Interviewer: The target is a DUF4304 domain-containing protein: MVRELLASVVPCIRRTGFTGSFPHFRRIGVQSIDLLTFQFDRNGGGFLVEIARCPPDGVVTPWGERIGPNKVKAWDLNPTRRRRVVVRETGRVEDWFRFDQQSPHDLSLMLLGKLDAPDLWDGLGPFGQPNEQHRMLEHFREV

The starting design is an 89-residue minibinder: MSRVEEVKEELRRRLEAAPEANGTVLDVLAWLVKMAIRRARKGRPAELTLKIGPGGEPLTVRAADHPVVHEVLEERRAEVIEEAARRAQ

Structure prediction before any mutation:
Amino acid sequence: MVRELLASVVPCIRRTGFTGSFPHFRRIGVQSIDLLTFQFDRNGGGFLVEIARCPPDGVVTPWGERIGPNKVKAWDLNPTRRRRVVVRETGRVEDWFRFDQQSPHDLSLMLLGKLDAPDLWDGLGPFGQPNEQHRMLEHFREV
Amino acid sequence: MSRVEEVKEELRRRLEAAPEANGTVLDVLAWLVKMAIRRARKGRPAELTLKIGPGGEPLTVRAADHPVVHEVLEERRAEVIEEAARRAQ
């Protein structure tokens, strides 16, 4: 699967201005940084893409430290502030791009179609601080 | 009982007592522990204090406990997802 993504999908992402090395990519802009990461199922057989957007100066960790624009990854943002690019939205592993069920080439074509959606990034951040919306999360600062 | 087993049992007890700890909350808790693991690998202070459920006592997670705590959170997340799927039938 990775070889197919490097051959078919990554060149398309780079043409739109993304830089970095697989699996983490950044597109640095004036107003924000677009973040894109390929996430593989730790049990194998599937992947998804996570996208996020942060301010131009990066993100602040729960310990108050800044991750700068040259190092920030989608994984550095709270999961509730990421958008998942998946086959379907059921919350199950079958939602992922399953290369144990479909050919890598077919999955890459499907992914390219989803990445080409004009509204893919609409309403996505930028987010640079810990999520304060969940009460159980307010205690990160005590580390 | 070992310190590791004490941390596991305490975390499981708190998660079971906190029905508000849905898949989204568990995702964020697991993410925090992963960030703490990365921080500890850089030799920085990475202790976390977690508060799970209303009126719950703070649970201190030390760097040595991060992998075990992450494992328990992922187990609970999987359970919650399966329970939600069964209810949807």

How does it sit?

Designer: Mainly on its second helix, which lies against target P62, W63, the W75 to P79 stretch, M136, L137 and F140. All structures and binding outcomes here are predictions, with no measurements behind them.

Interviewer: Binder loop residue A18 grazes target M136. Would you expect A18P to loosen the hold?

Designer: Yes, the predicted hold loosens greatly, and no reliable pose emerges. So slight a contact doesn't explain that; proline may distort the loop.

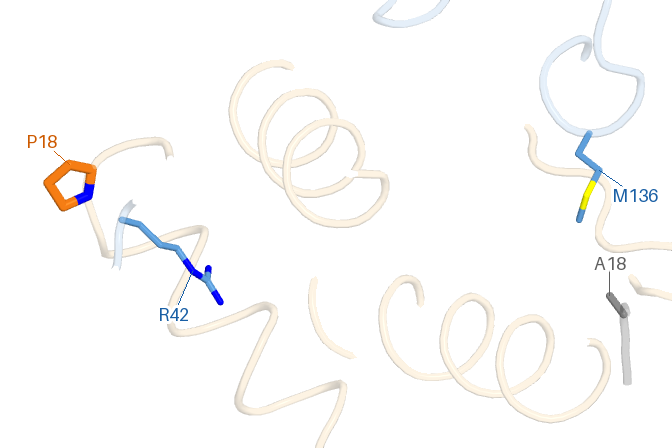
A18P overlaid on the parent pose near target R42 and M136, with the old side chain gray, the new orange and target residues blue. Here and below, any dashes link polar atoms that lie close in one sampled model; the text goes by what most predictions agree on, which may be fewer bonds.

Interviewer: Binder E20, in that loop, also brushes target M136. Your call on E20D: keep, cut, or indifferent?

Designer: Indifferent; predicted binding is flat. D20 has no lasting contact, and the pose shifts, parting binder W31 from target P62. E20 probably contributes little here.

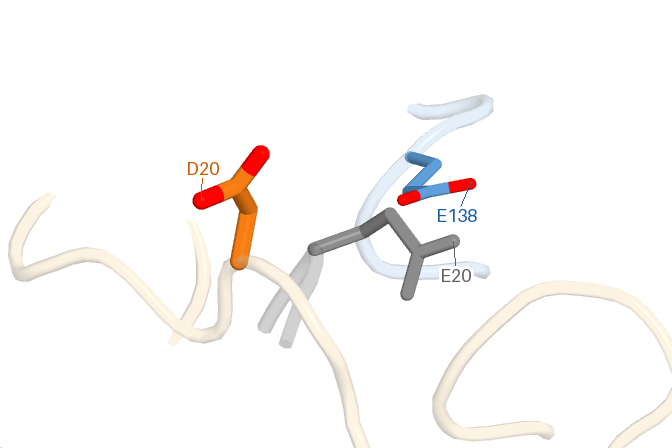
E20D with target E138.

Interviewer: In the binder's loops, A21 skims target M136 and I52 rests on it; I81, in helix 3, has no steady partner. A21S/I52V/I81E: gain, loss, or wash?

Designer: A predicted wash. The pose moves, E81 grazes target G91, and both M136 contacts go, suggesting they are dispensable here.

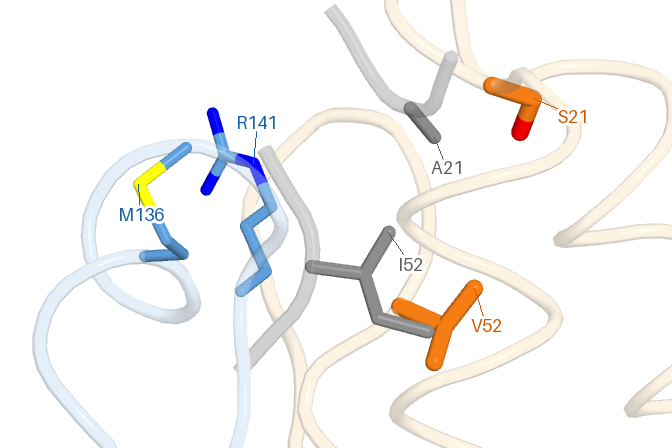
I52V and A21S with target M136 and R141.

Interviewer: Binder A36 in helix 2 and L48 in strand 1 lean on target W63, while binder A46 brushes W63 and V143. Should A36W/A46V/L48M be avoided?

Designer: Not necessarily; it's modelled as neutral. W36 reaches target W63, F140 and E142, M48 moves to F140, and V46 loses contact. Binder E74 also pairs with target R42. Gains and losses may cancel.

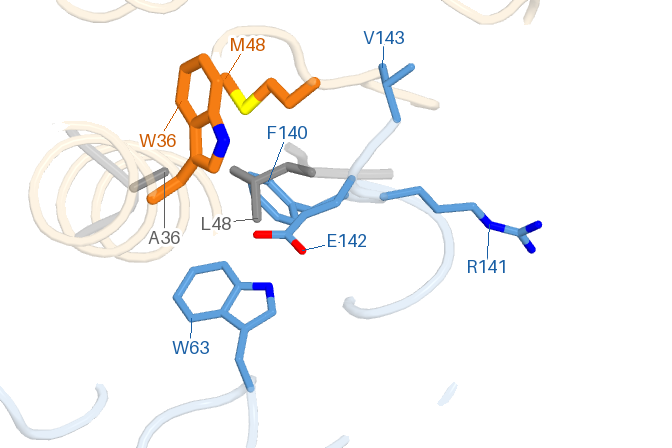
L48M and A36W with target W63, F140 and E142.

Interviewer: I only have budget for improvements. Binder loop residue K51 lies against target H139. Does K51W qualify?

Designer: It doesn't; computed binding is flat. W51 meets target H139 and R141, with a backbone hydrogen bond to H139. Binder L32 gains target L137, but L48 leaves W63, perhaps offsetting that.

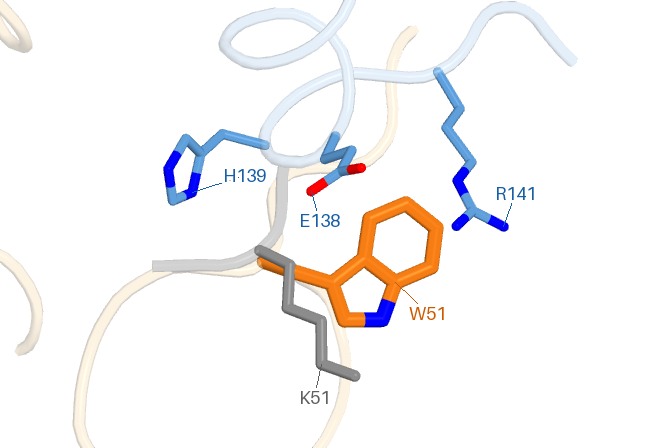
K51W with target E138, H139 and R141.

Interviewer: Binder loop residue R44 forms a salt bridge with target E65. Would R44K loosen the hold?

Designer: No, the predicted hold is essentially unchanged. Lysine keeps the bridge, so either positive side chain seems to serve.

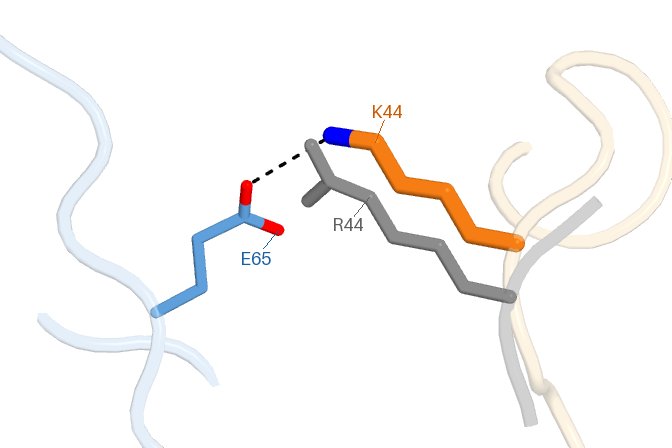
R44K with target E65.

Interviewer: Binder W31, in helix 2, nestles against target P62, L77, N78 and P79, hydrogen bonding to the backbone of W75 and L77. W31I: keep, cut, or indifferent?

Designer: Cut; predicted binding worsens sharply, with no dependable pose. Isoleucine lacks the broad ring and its NH donor, and this site probably needs both.

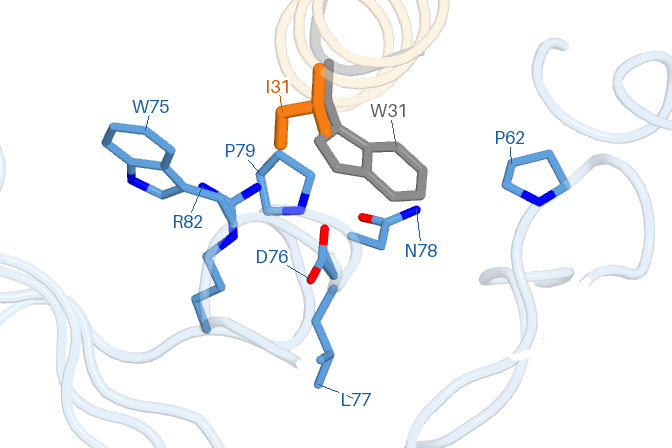
W31I overlaid on the parent pose near target P62, W75, L77 and P79.

Interviewer: Along that helix, D27 grazes target P79, and M35 covers target T61, P62 and W63. D27V/W31I/M35I: gain, loss, or wash?

Designer: A large predicted loss, without a convincing pose. W31I does that alone, so the other two edits can't be judged.

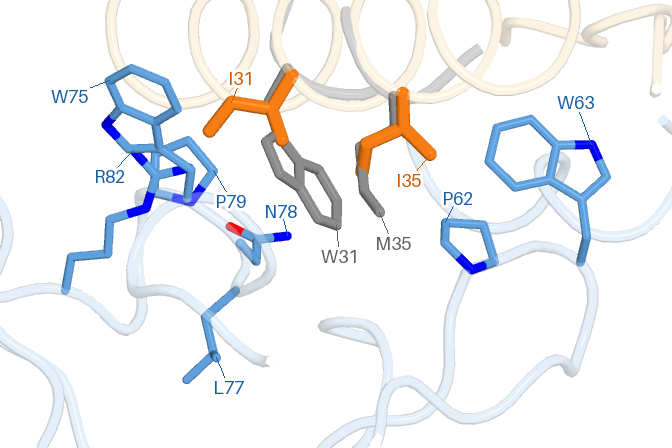
W31I and M35I overlaid on the parent pose near target P62, W63 and L77.

Interviewer: In helix 2, binder T24 skims target T80 and H134, and V28 sits against N78 and L137. Binder L48 touches target W63. Should T24S/V28M/L48M be avoided?

Designer: Yes, predicted binding drops. S24 only brushes T80, M28 trades L137 for target M136, and M48 moves to target F140. L48M appeared in a neutral variant, so I suspect the helix edits, though neither is isolated.

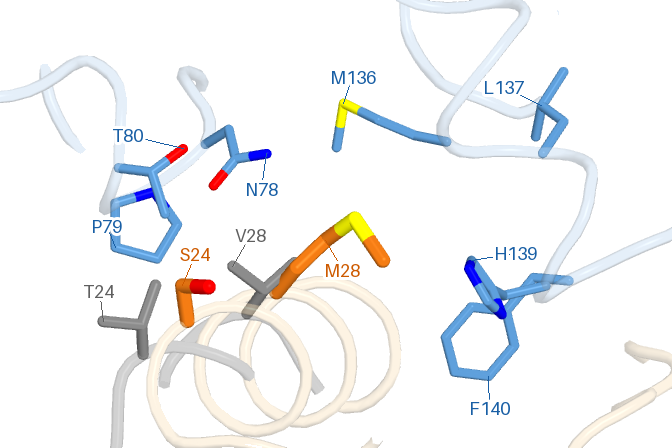
V28M and T24S with target N78, T80, M136 and L137.

Interviewer: Binder loop residue P45 lightly touches target W63 and V143. Does P45K earn a place in my budget?

Designer: It doesn't; modelled binding is flat. The pose shifts, and binder E47 gains a backbone hydrogen bond with target W63. K45 merely grazes W63, probably too lightly to matter.

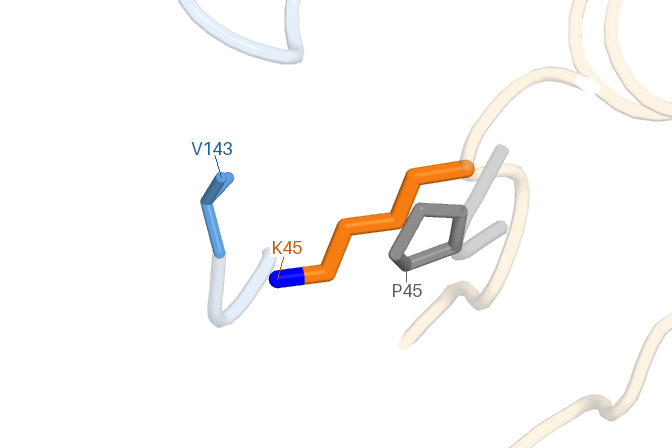
P45K with target V143.

Interviewer: Take that same P45, plus binder L48 on target W63 and binder I52 on target M136. Would P45Y/L48A/I52M loosen the hold?

Designer: Yes, it's predicted to loosen. Y45 and A48 make no steady contact, while M52 finds target F140. Binder R39 and R44 both lose their bridges to target E65, though R39 picks up E142. Weaker anchoring around W63 and E65 may be responsible.

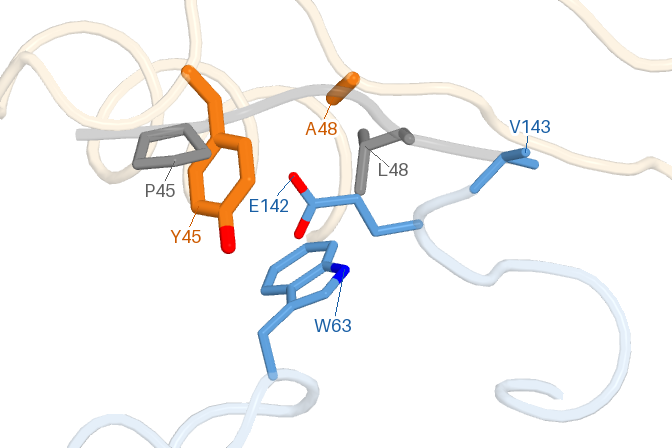
L48A and P45Y with target W63, E142 and V143.

Interviewer: Binder T49, in strand 1, brushes target H139. T49P: keep, cut, or indifferent?

Designer: Indifferent; computed binding stays level. P49 grazes target L137 in a shifted pose. Binder V25 gains target F140 and L32 trades F140 for L137, while binder W31 loses target P62. It looks like an even exchange.

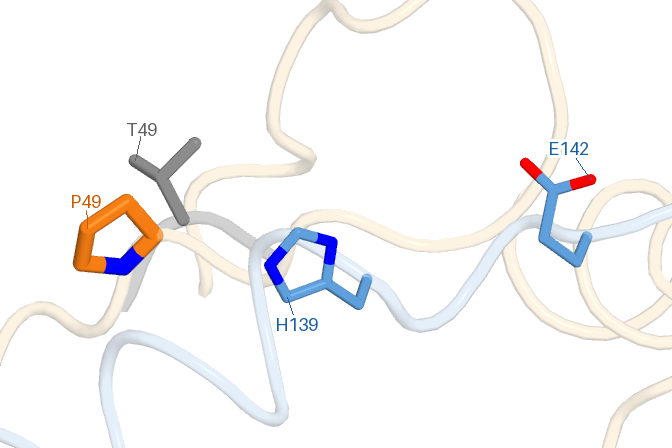
T49P with target H139 and E142.

Interviewer: Early in helix 2, binder G23 has no steady partner, V25 rests on target M136, and D27 skims target P79. G23A/V25S/D27E: gain, loss, or wash?

Designer: A predicted gain, and this becomes the parent sequence. The longer E27 lies on P79 and forms a salt bridge with target R84. S25 makes a backbone hydrogen bond with target H134, while A23, still without contact, may steady the helix. As the pose shifts, binder V28 and L32 meet H134 and L29 meets M136; L32 leaves target F140, and A36 and L48 leave target W63. The new polar contacts plausibly help, but no single edit can take the credit.

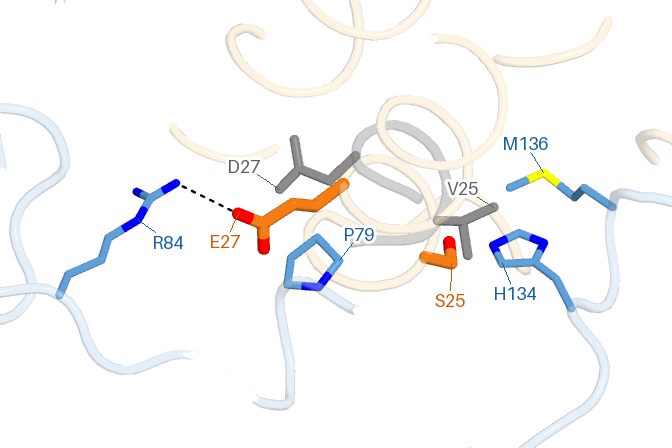
V25S and D27E with target P79, R84, H134 and M136.

Interviewer: Binder E47, in strand 1, now touches target V143 and holds target R141 by a backbone hydrogen bond and a salt bridge. Should E47R be avoided?

Designer: Not necessarily; it's predicted to be neutral. Only the backbone bond survives, suggesting that it matters more than the side chain's charge.

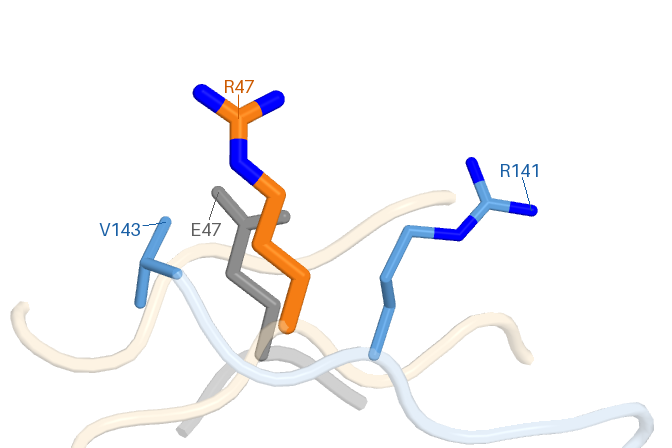
E47R with target R141 and V143.

Interviewer: Binder E27 holds target P79 and R84, W31 occupies its site by target L77, and R38, also in helix 2, leans on target W75. Does E27W/W31R/R38W qualify for my budget?

Designer: It doesn't; predicted binding falls steeply, leaving no trustworthy pose. Losing W31 is the likeliest cause, given W31I, though the other edits may contribute.

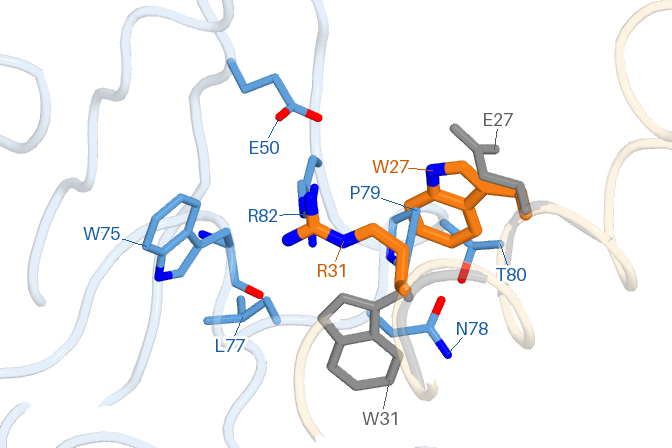
W31R and E27W overlaid on the parent pose near target W75, L77 and P79.

Interviewer: Binder R39, in helix 2, lies on target W63 and F140 and bridges to E65 and E142. Binder L50, in the strand, touches target L137, and I52 touches M136. Would R39I/L50Q/I52V loosen the hold?

Designer: Yes, the modelled hold loosens drastically, and no pose is reliable. I52V was tolerated in an earlier combination, so removing R39's charge or making L50 polar seems more likely at fault.

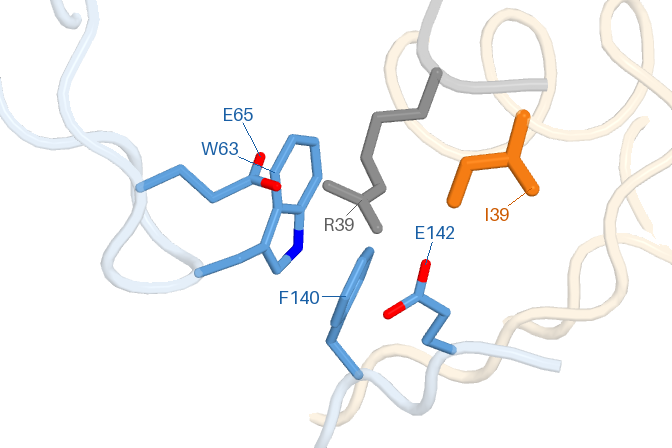
R39I overlaid on the parent pose near target W63, E65, F140 and E142.

Interviewer: Binder A46, in strand 1, sits against target F140. A46F: keep, cut, or indifferent?

Designer: Keep; predicted binding improves, and it joins the parent sequence. F46 spans target W63, F140 and E142, while binder R39 gives up F140. The ring probably fills space between the target's aromatics that alanine leaves open.

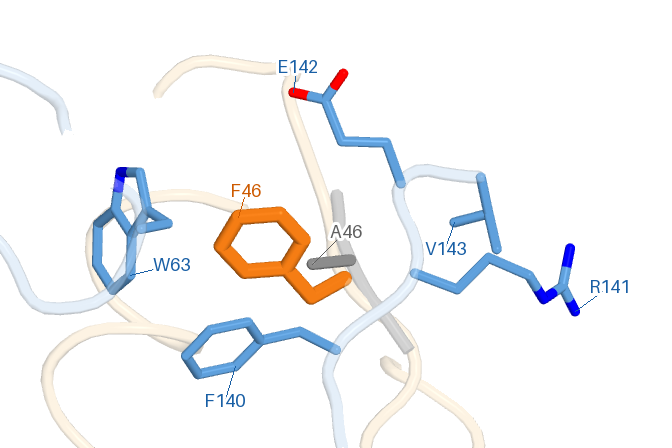
A46F with target W63, F140 and E142.

Interviewer: Which design comes out best overall?

Designer: The one carrying G23A/V25S/D27E/A46F, predicted to bind far better than the start: MSRVEEVKEELRRRLEAAPEANATSLEVLAWLVKMAIRRARKGRPFELTLKIGPGGEPLTVRAADHPVVHEVLEERRAEVIEEAARRAQ

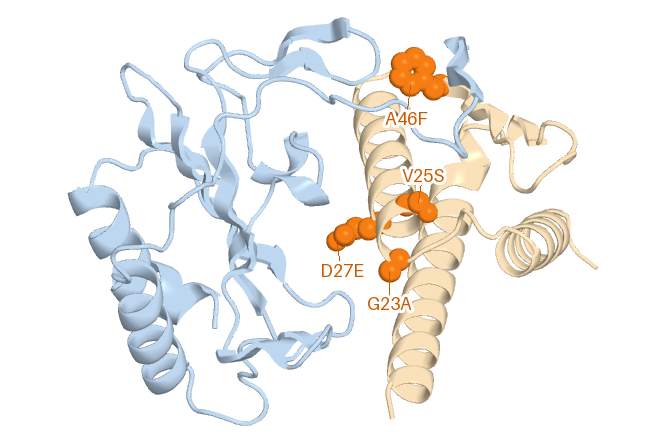
The final complex, target pale blue and binder pale orange, with side chains that differ from the start as orange spheres.

Interviewer: So what does this target want from a binder?

Designer: The predictions favor a helix with tryptophan at 31 against target P62 and W75 to P79, supported by hydrophobic side chains at 28, 29, 32 and 35. Charges flank it: binder E27 pairs with target R84, and binder R39 with target E65 and E142. Binder A23, S25 and E27 are favored as a set.

Alongside, they favor binder residues 45 to 51 pairing backbone to backbone with target M136 to V143, with an aromatic at 46 against target W63 and F140, and leucines at 48 and 50 on target L137. Binder positions 20, 44, 45, 47, 49 and 51 each tolerate a substitution without benefit. The predictions argue against proline at 18, replacing W31, and combinations that strip away R39's bridge to E65 along with the strand's hydrophobic packing.